# Nanobody variants against a DUF2867 protein

The target is a DUF2867 domain-containing protein from Alteromonadales.

Target sequence: MNGIPTKSSVYQYVHDASFADGFSSLTGYENQSALDMYLSLIQETPVWINMLMSLRNKVVSKFGLKDLGHLAEIEPSKLSSDYKIGDRVGIFILSANEHNEIILEDSDKHLNVKISFYIEPNGKTATVYLNTVVHVKNTLGKVYMFFVGPVHKIIVPSILKKLPRP

Starting nanobody, numbered sequentially: QVQLQESGGGLVQPGGSLRLSCAASGSTFEYYRVGWYRQVPGKERELVATIGSGGNEKFADSARGRFTISRGNAKNTVYLQMNNLKPEDTAVYYCWSRSIRPVSEGTWGQGTQVTVSS

Computed backbone of the complex, before any changes:
Amino acid sequence: MNGIPTKSSVYQYVHDASFADGFSSLTGYENQSALDMYLSLIQETPVWINMLMSLRNKVVSKFGLKDLGHLAEIEPSKLSSDYKIGDRVGIFILSANEHNEIILEDSDKHLNVKISFYIEPNGKTATVYLNTVVHVKNTLGKVYMFFVGPVHKIIVPSILKKLPRP
Amino acid sequence: QVQLQESGGGLVQPGGSLRLSCAASGSTFEYYRVGWYRQVPGKERELVATIGSGGNEKFADSARGRFTISRGNAKNTVYLQMNNLKPEDTAVYYCWSRSIRPVSEGTWGQGTQVTVSS
């Protein structure tokens, strides 16, 4: 069980994925869009996660892999309504923008990453999912995911903890 | 919704320092991301620095190392300490804030002029 809800648009890509993982958190909800919540959430990422990303980037650049930067490399004042499909959101490209789900993608010659931020409303609360689906394209991508996968399982729940309590 | 009052701008010589203040009225900054943008006439506003409700700081490259951002002891004030000012820092500085509980559109102050000139 990878934790990715069947109603998420990325579920269709799970069957042939090299890595697929979904984490969820219950939060208070006032009908915000998925993009609004995502933008707010990643800007409050704990300092220690940013430090881990910086260390990872230094290591991967020595092996010729893409320096992915930081998740929160976004303009804090840009409104969610100003984003269009194809726009960059941090290190990702926005490929879908629905009220209850956004899809963010990054692809290079080593791997393709799809991120889903999916909202399942229930009145004044919601279950929010952060889903990750990765397709590896070569051996270097496979080695990368072998080391990054365990770190990912620590980072994503820590980010989701920043959502407001119900 | 919070209203923003800026202060502390002025004229300073290169290498000098200024401290900008942004005060909230009607609420506190407890659940807000708050910060500063600046604008040179004819150009778009650009980020200088922000600080999140949990203390996470974000700086533009031009400000990193010279400027610091902090919350005041009263939870309704944010400060921008600007050191080693350069003529390129001349701009109108705007306080900006956005609620994160719930997420809202941002609010802008009226702006305060900072001029760095010999």
């Amino acid at each position: 069980m990878n934790g990715i809800p069947t109603k998420s648009s990325v579920y269709q890509y799970v069957h042939d994925a090299s890595f697929a993982d979904g984490f969820s958190s219950l939060t208070g909800y006032e009908n915000q869009s998925a993009l609004d919540m995502y933008l707010s959430l990643i800007q409050e990422t704990p300092v220690w996660i940013n430090m881990l990303m910086s260390l990872r980037n230094k290591v991967v650049s020595k092996f010729g892999l893409k320096d992915l930067g930081h998740l929160a490399e976004i303009e804090p004042s840009k409104l969610s309504s100003d984003y269009k499909i194809g726009d960059r959101v941090g290190i990702f490209i926005l490929s879908a923008n629905e009220h209850n789900e956004i899809i963010l993608e990054d692809s290079d010659k080593h791997l393709n990453v799809k991120i889903s931020f999916y909202i399942e409303p229930n009145g004044k609360t919601a279950t929010v999912y952060l889903n990750t689906v990765v397709h590896v394209k070569n051996t270097l991508g496979k080695v990368y995911m072998f080391f990054v996968g365990p770190v990912h399982k620590i980072i994503v729940p820590s980010i989701l903890k920043k959502l407001p309590r119900p | 919704q919070v209203q923003l009052q800026e202060s502390g701008g002025g004229l300073v010589q290169p290498g000098g320092s200024l401290r900008l203040s942004c005060a909230a009225s009607g609420s506190t900054f407890e659940y807000y991301r708050v910060g500063w943008y600046r604008q040179v006439p004819g150009k778009e506003r650009e980020l200088v620095a922000t600080i999140g409700s949990g203390g996470n700081e974000k700086f533009a490259d031009s400000a990193r190392g010279r400027f610091t951002i902090s919350r005041g002891n009263a939870k309704n004030t944010v400060y921008l300490q600007m050191n080693n000012l350069k003529p390129e820092d001349t701009a109108v500085y705007y306080c900006w804030s956005r609620s994160i509980r719930p997420v809202s559109e941002g609010t802008w102050g009226q702006g305060t002029q900072v001029t760095v000139s010999s």

Every structure and binding outcome here comes from computation rather than experiment.

## G52S

If the G52S variant were built, would it bind better than its parent, the best design so far?

Prediction: Probably not; they would be even. In CDR2, Gly52 only grazes target Glu44, whereas serine hydrogen-bonds to it. Binder Arg33 also gains a bond to target Gln43, but Pro102 and Trp108 lose packing, which may cancel the benefit. Gly52 stays.

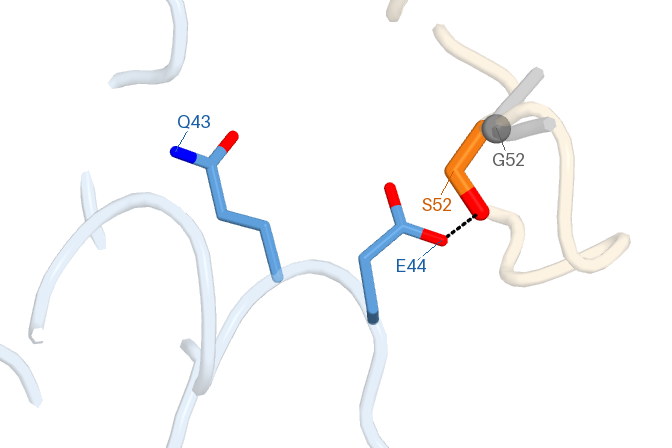
G52S beside target Gln43 and Glu44, with the old side chain gray, the new one orange and target residues blue. Each close-up shows one of several predicted models, with close polar atoms joined by dashes; some don't hold up in repeat predictions, and the text doesn't count them.

## G54E/R101Y

Suppose G54E/R101Y is introduced. Is binding expected to drop?

Prediction: No, it should rise. Gly54 in CDR2 merely brushes target Glu44, while glutamate forms a salt bridge with target Lys162. In CDR3, tyrosine rests against target Pro164, as arginine did. Binder Thr50 and Arg98 also pick up contacts with target Pro76. Charge pairing and ring-on-proline packing could both help, so neither mutation takes sole credit. This variant becomes the parent.

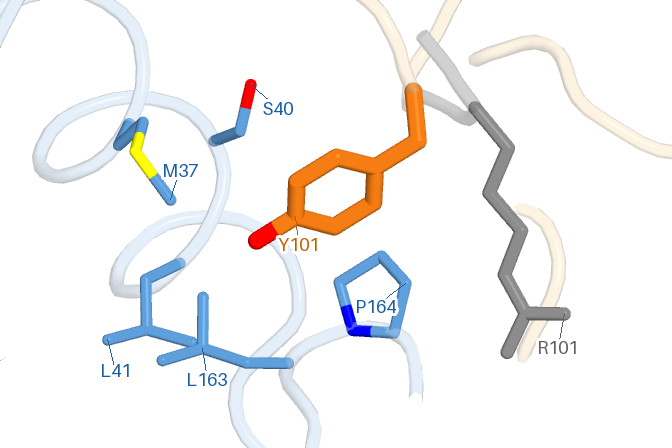
R101Y near target Ser40, Leu163 and Pro164.

## T50A/E105H

Is T50A/E105H a gain, a loss or neutral for binding?

Prediction: A large loss. In the parent, Thr50 in CDR2 lies against target Pro76, and Glu105 in CDR3 against target Leu79. The variant has no reliable modelled placement, so its contacts are unknown. Alanine may be too small to reach the proline, but histidine could equally be responsible. Neither is kept.

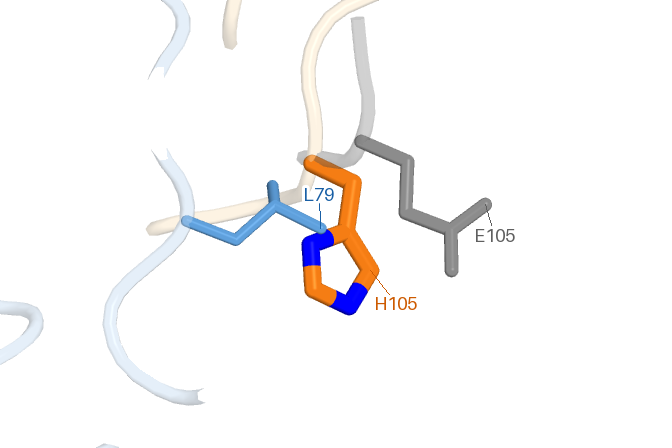
E105H beside target Leu79.

## T50V

How does T50V stack up against the parent on binding?

Prediction: Roughly level. Valine has threonine's shape without its hydroxyl and makes only slight contact with target Pro76. Binder Arg33 and Asn56 lose hydrogen bonds to the target backbone, though Arg33 gains packing on target Gln43. The hydroxyl appears dispensable, but removing it brings no advantage, and Thr50 remains.

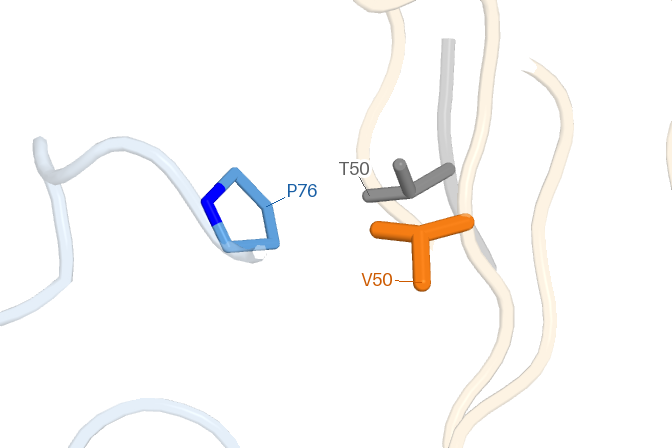
T50V beside target Pro76.

## W96Y

Would the W96Y variant outbind the parent?

Prediction: Probably not; it would fall far short. Trp96 in CDR3 covers target Pro76 and Ser77, and with tyrosine the model cannot settle on a bound arrangement. Aromatic faces pack well against proline, but a single ring apparently cannot replace tryptophan's broader surface here. Trp96 is retained.

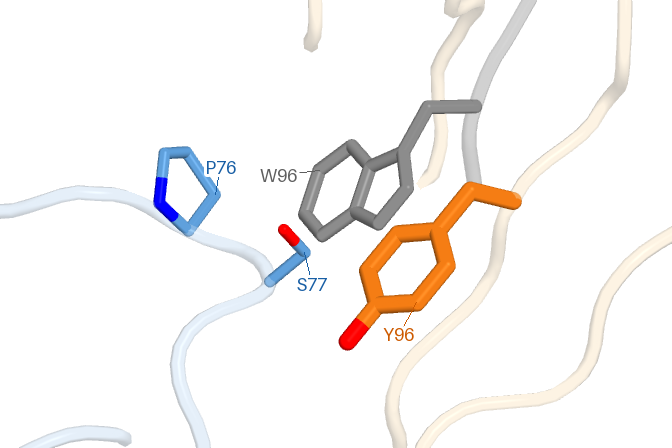
W96Y next to target Pro76 and Ser77.

## S104N

With S104N in place, is binding expected to fall?

Prediction: No, it should improve. Neither serine nor asparagine at this CDR3 position holds a steady contact with the target, and binder Asn56 loses its packing against target Glu44. The contacts do not explain the gain. Asn104 is carried forward.

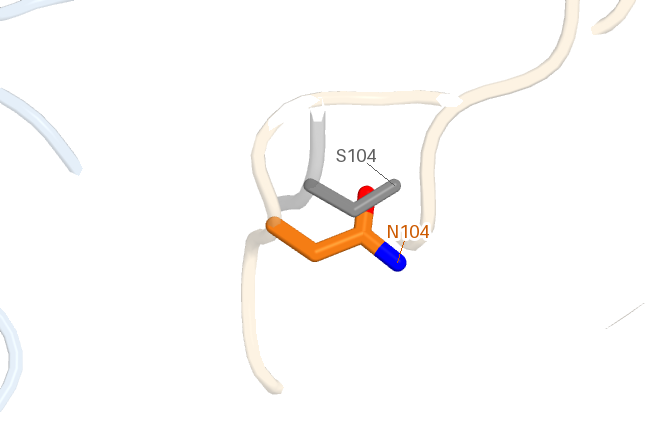
S104N, with no target residue close enough to draw.

## S99Y/P102T

Does S99Y/P102T count as a gain, a loss or neutral for binding?

Prediction: A large loss. Within CDR3, Ser99 has no lasting target contact and Pro102 only skims target Glu30. The variant yields no trustworthy complex. Adding a bulky ring or removing proline's rigidity might disturb the loop, but the effects cannot be separated. The parent stands.

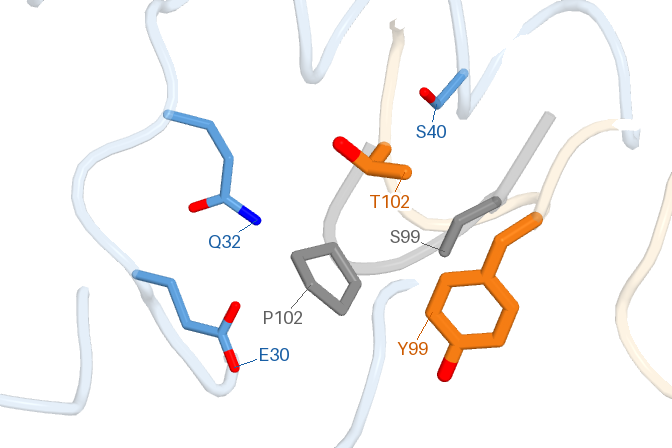
S99Y/P102T near target Glu30, Gln32 and Ser40.

## K58L/W96R

Where does K58L/W96R rank against the parent on binding?

Prediction: Far behind it. Lys58 in CDR2 and Trp96 both press against target Pro76, and the variant cannot be placed with confidence. As with W96Y, losing tryptophan's broad ring is a plausible cause, so leucine's own effect remains unknown. Both mutations are dropped.

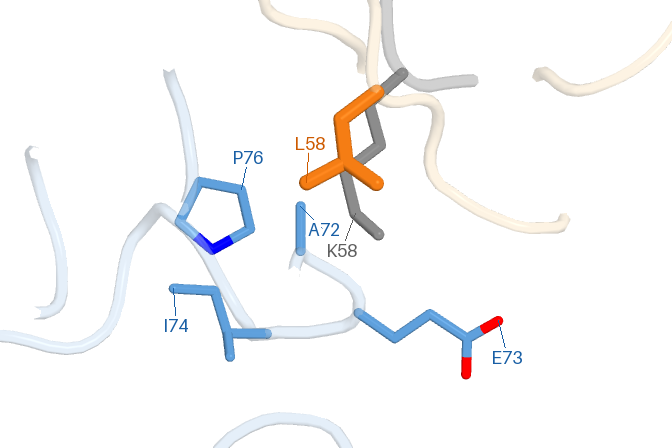
K58L near target Ala72, Glu73, Ile74 and Pro76.

## P102S/E105Y

If P102S/E105Y were made, would it beat the parent at binding?

Prediction: Most likely yes, by a wide margin. Pro102 hardly reaches target Glu30, whereas serine hydrogen-bonds to target Asp36. Tyr105 gives up glutamate's packing on target Leu79 and makes no steady contact.

Elsewhere in CDR3, the backbones of Tyr101 and Val103 now bond to target Ser40 and Asp36, respectively. Binder Arg98 trades a bond to the target's Lys78 backbone for one to Gln43. The loop seems to settle more closely against the target helix, though either mutation could contribute. This variant is the new parent.

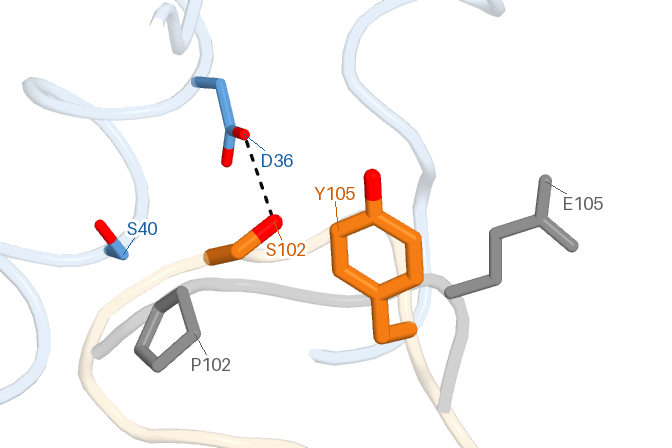
P102S/E105Y near target Asp36 and Ser40, with the old binder laid onto the new pose.

## Y101F

Assume Y101F is introduced. Is binding expected to weaken?

Prediction: Yes, sharply. Phenylalanine lacks only tyrosine's hydroxyl, and it keeps both the packing on target Pro164 and the backbone bond to target Ser40. Binder Arg98 loses its bond to target Gln43, while binder Lys58 gains one to the target's Ala72 backbone. The hydroxyl seems to matter, but these small shifts do not explain so large a loss. Tyr101 stays.

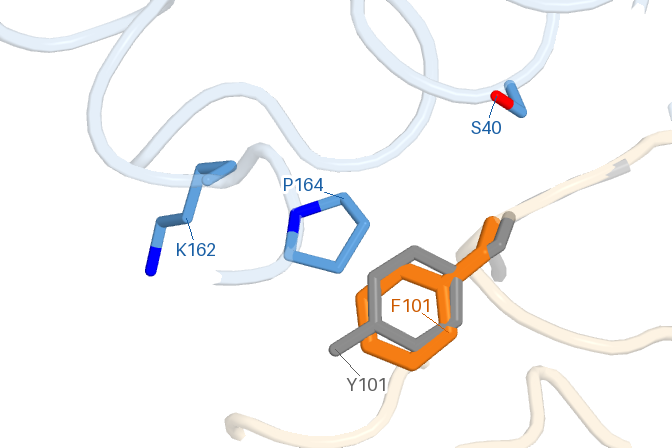
Y101F near target Ser40, Lys162 and Pro164.

## T50Y/Y101S

Should T50Y/Y101S be labelled a gain, a loss or neutral for binding?

Prediction: A large loss. The parent's Thr50 meets target Pro76, and its Tyr101 meets target Ser40 and Pro164. No dependable binding geometry emerges for the variant. Tyrosine may crowd position 50, while serine leaves position 101 without a ring to lay against the proline. Either could be at fault, and neither is adopted.

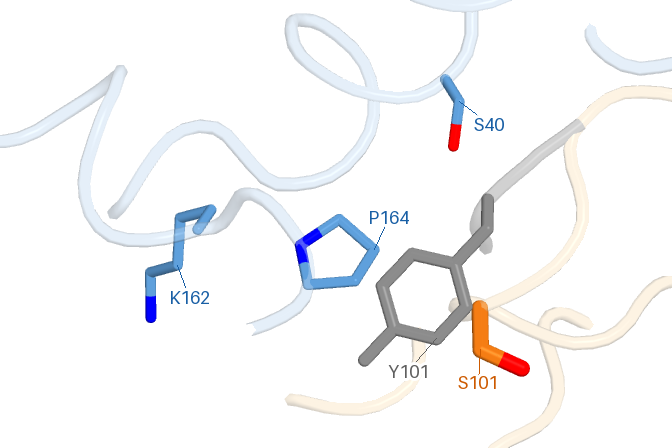
Y101S near target Ser40, Lys162 and Pro164.

## K58N/R98H

How does K58N/R98H compare with the parent on binding?

Prediction: Far behind it. Lys58 leans on target Pro76, while Arg98 bridges that proline's backbone and target Gln43 with hydrogen bonds. The variant's position on the target is uncertain. Both replacements are shorter and usually uncharged, so lost reach or lost attraction to this acidic surface may be involved. The parent is unchanged.

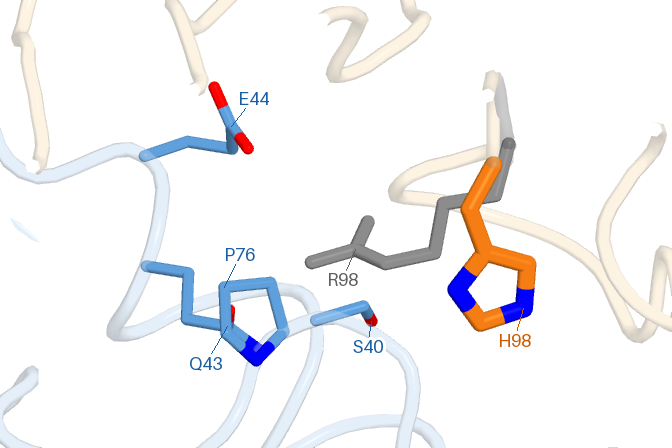
R98H near target Gln43, Glu44 and Pro76, with the variant laid onto the parent's pose.

## Y101R/N104S

Would a Y101R/N104S variant bind better than the parent?

Prediction: Probably not; it would fall far short, with no well-defined complex. In this parent, Asn104 hydrogen-bonds to target Asp36 and Ser80, contacts it lacked when first introduced, and Tyr101 engages target Ser40 and Pro164. Both mutations restore starting residues, suggesting that the altered loop now depends on at least one of the newer side chains. Tyr101 and Asn104 remain.

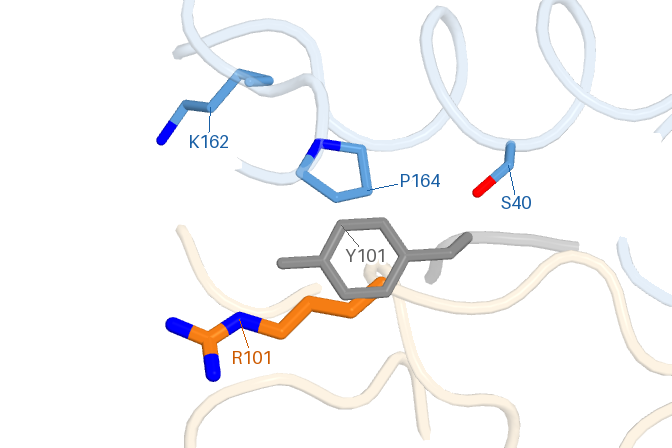
Y101R near target Ser40, Lys162 and Pro164.

## N56S/S102V

Suppose N56S/S102V is introduced. Is binding expected to decline?

Prediction: Yes, steeply. Asn56 in CDR2 hydrogen-bonds to the backbone of target Glu44 and Thr45, whereas the shorter serine only brushes Glu44. Valine cannot reproduce Ser102's hydroxyl bond to target Asp36. Binder Val103 also loses packing against target Asp36, Leu79 and Ser80. New bonds from binder Lys58 and Val103 to the target backbone apparently cannot compensate. Neither mutation is kept.

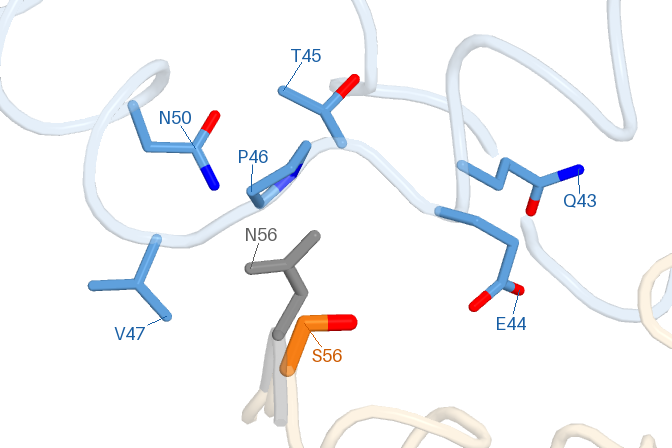
N56S near target Gln43, Glu44, Thr45 and Pro46.

## R98I/S102K

For binding, is R98I/S102K a gain, a loss or neutral?

Prediction: A large loss, with no convincing placement on the target. Isoleucine's side chain cannot make Arg98's hydrogen bonds to target Gln43 and Pro76. Lysine could in principle pair with target Asp36, but may be too long for Ser102's place. The causes cannot be separated, and the parent stands.

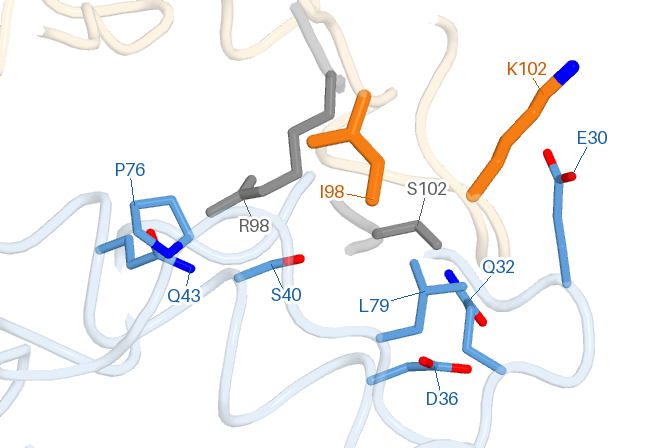
R98I/S102K near target Asp36, Ser40, Gln43 and Pro76.

## What the target wants from a binder

The best design carries G54E/R101Y/P102S/S104N/E105Y. It has a confidently modelled interface and is predicted to bind far better than the starting nanobody.

Final sequence: QVQLQESGGGLVQPGGSLRLSCAASGSTFEYYRVGWYRQVPGKERELVATIGSEGNEKFADSARGRFTISRGNAKNTVYLQMNNLKPEDTAVYYCWSRSIYSVNYGTWGQGTQVTVSS

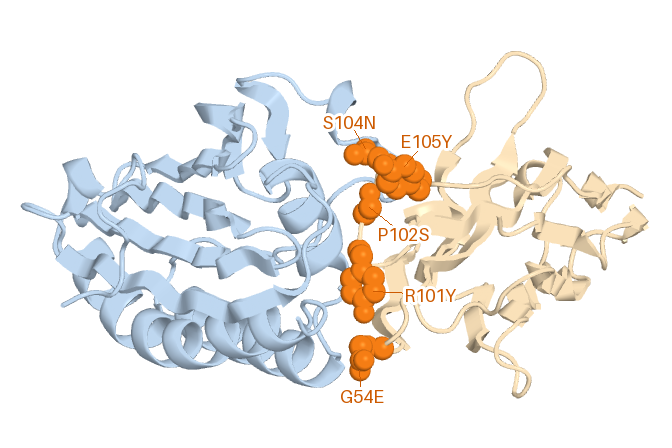
The whole final complex, with the target pale blue, the binder pale orange and side chains that differ from the start shown as orange spheres.

Around target Pro76 and Ser77, the predictions favor broad packing. Binder Trp96 is the best-supported requirement, joined by framework residues Tyr37, Leu47 and Trp108, and by Lys58. Binder position 50 accepts a small branched side chain, either threonine or valine.

Along the target stretch from Asp36 to Thr45, they favor well-placed polar groups. Binder Ser102 and Asn104 bond to Asp36, Arg98 to Gln43, and Asn56 to the backbone of Glu44 and Thr45. Binder Arg33 forms a salt bridge with Glu44, and Val103 adds nonpolar packing against target Leu39 and Leu79. Near the target's C-terminus, the preferred design offers Glu54 to Lys162 and Tyr101 to Pro164.

The clearest things to avoid are shrinking Trp96 and removing Tyr101's hydroxyl, each of which causes a large predicted loss alone. Replacing Asn56, Lys58, Arg98 or Ser102 also looks risky, although that evidence comes only from paired mutations.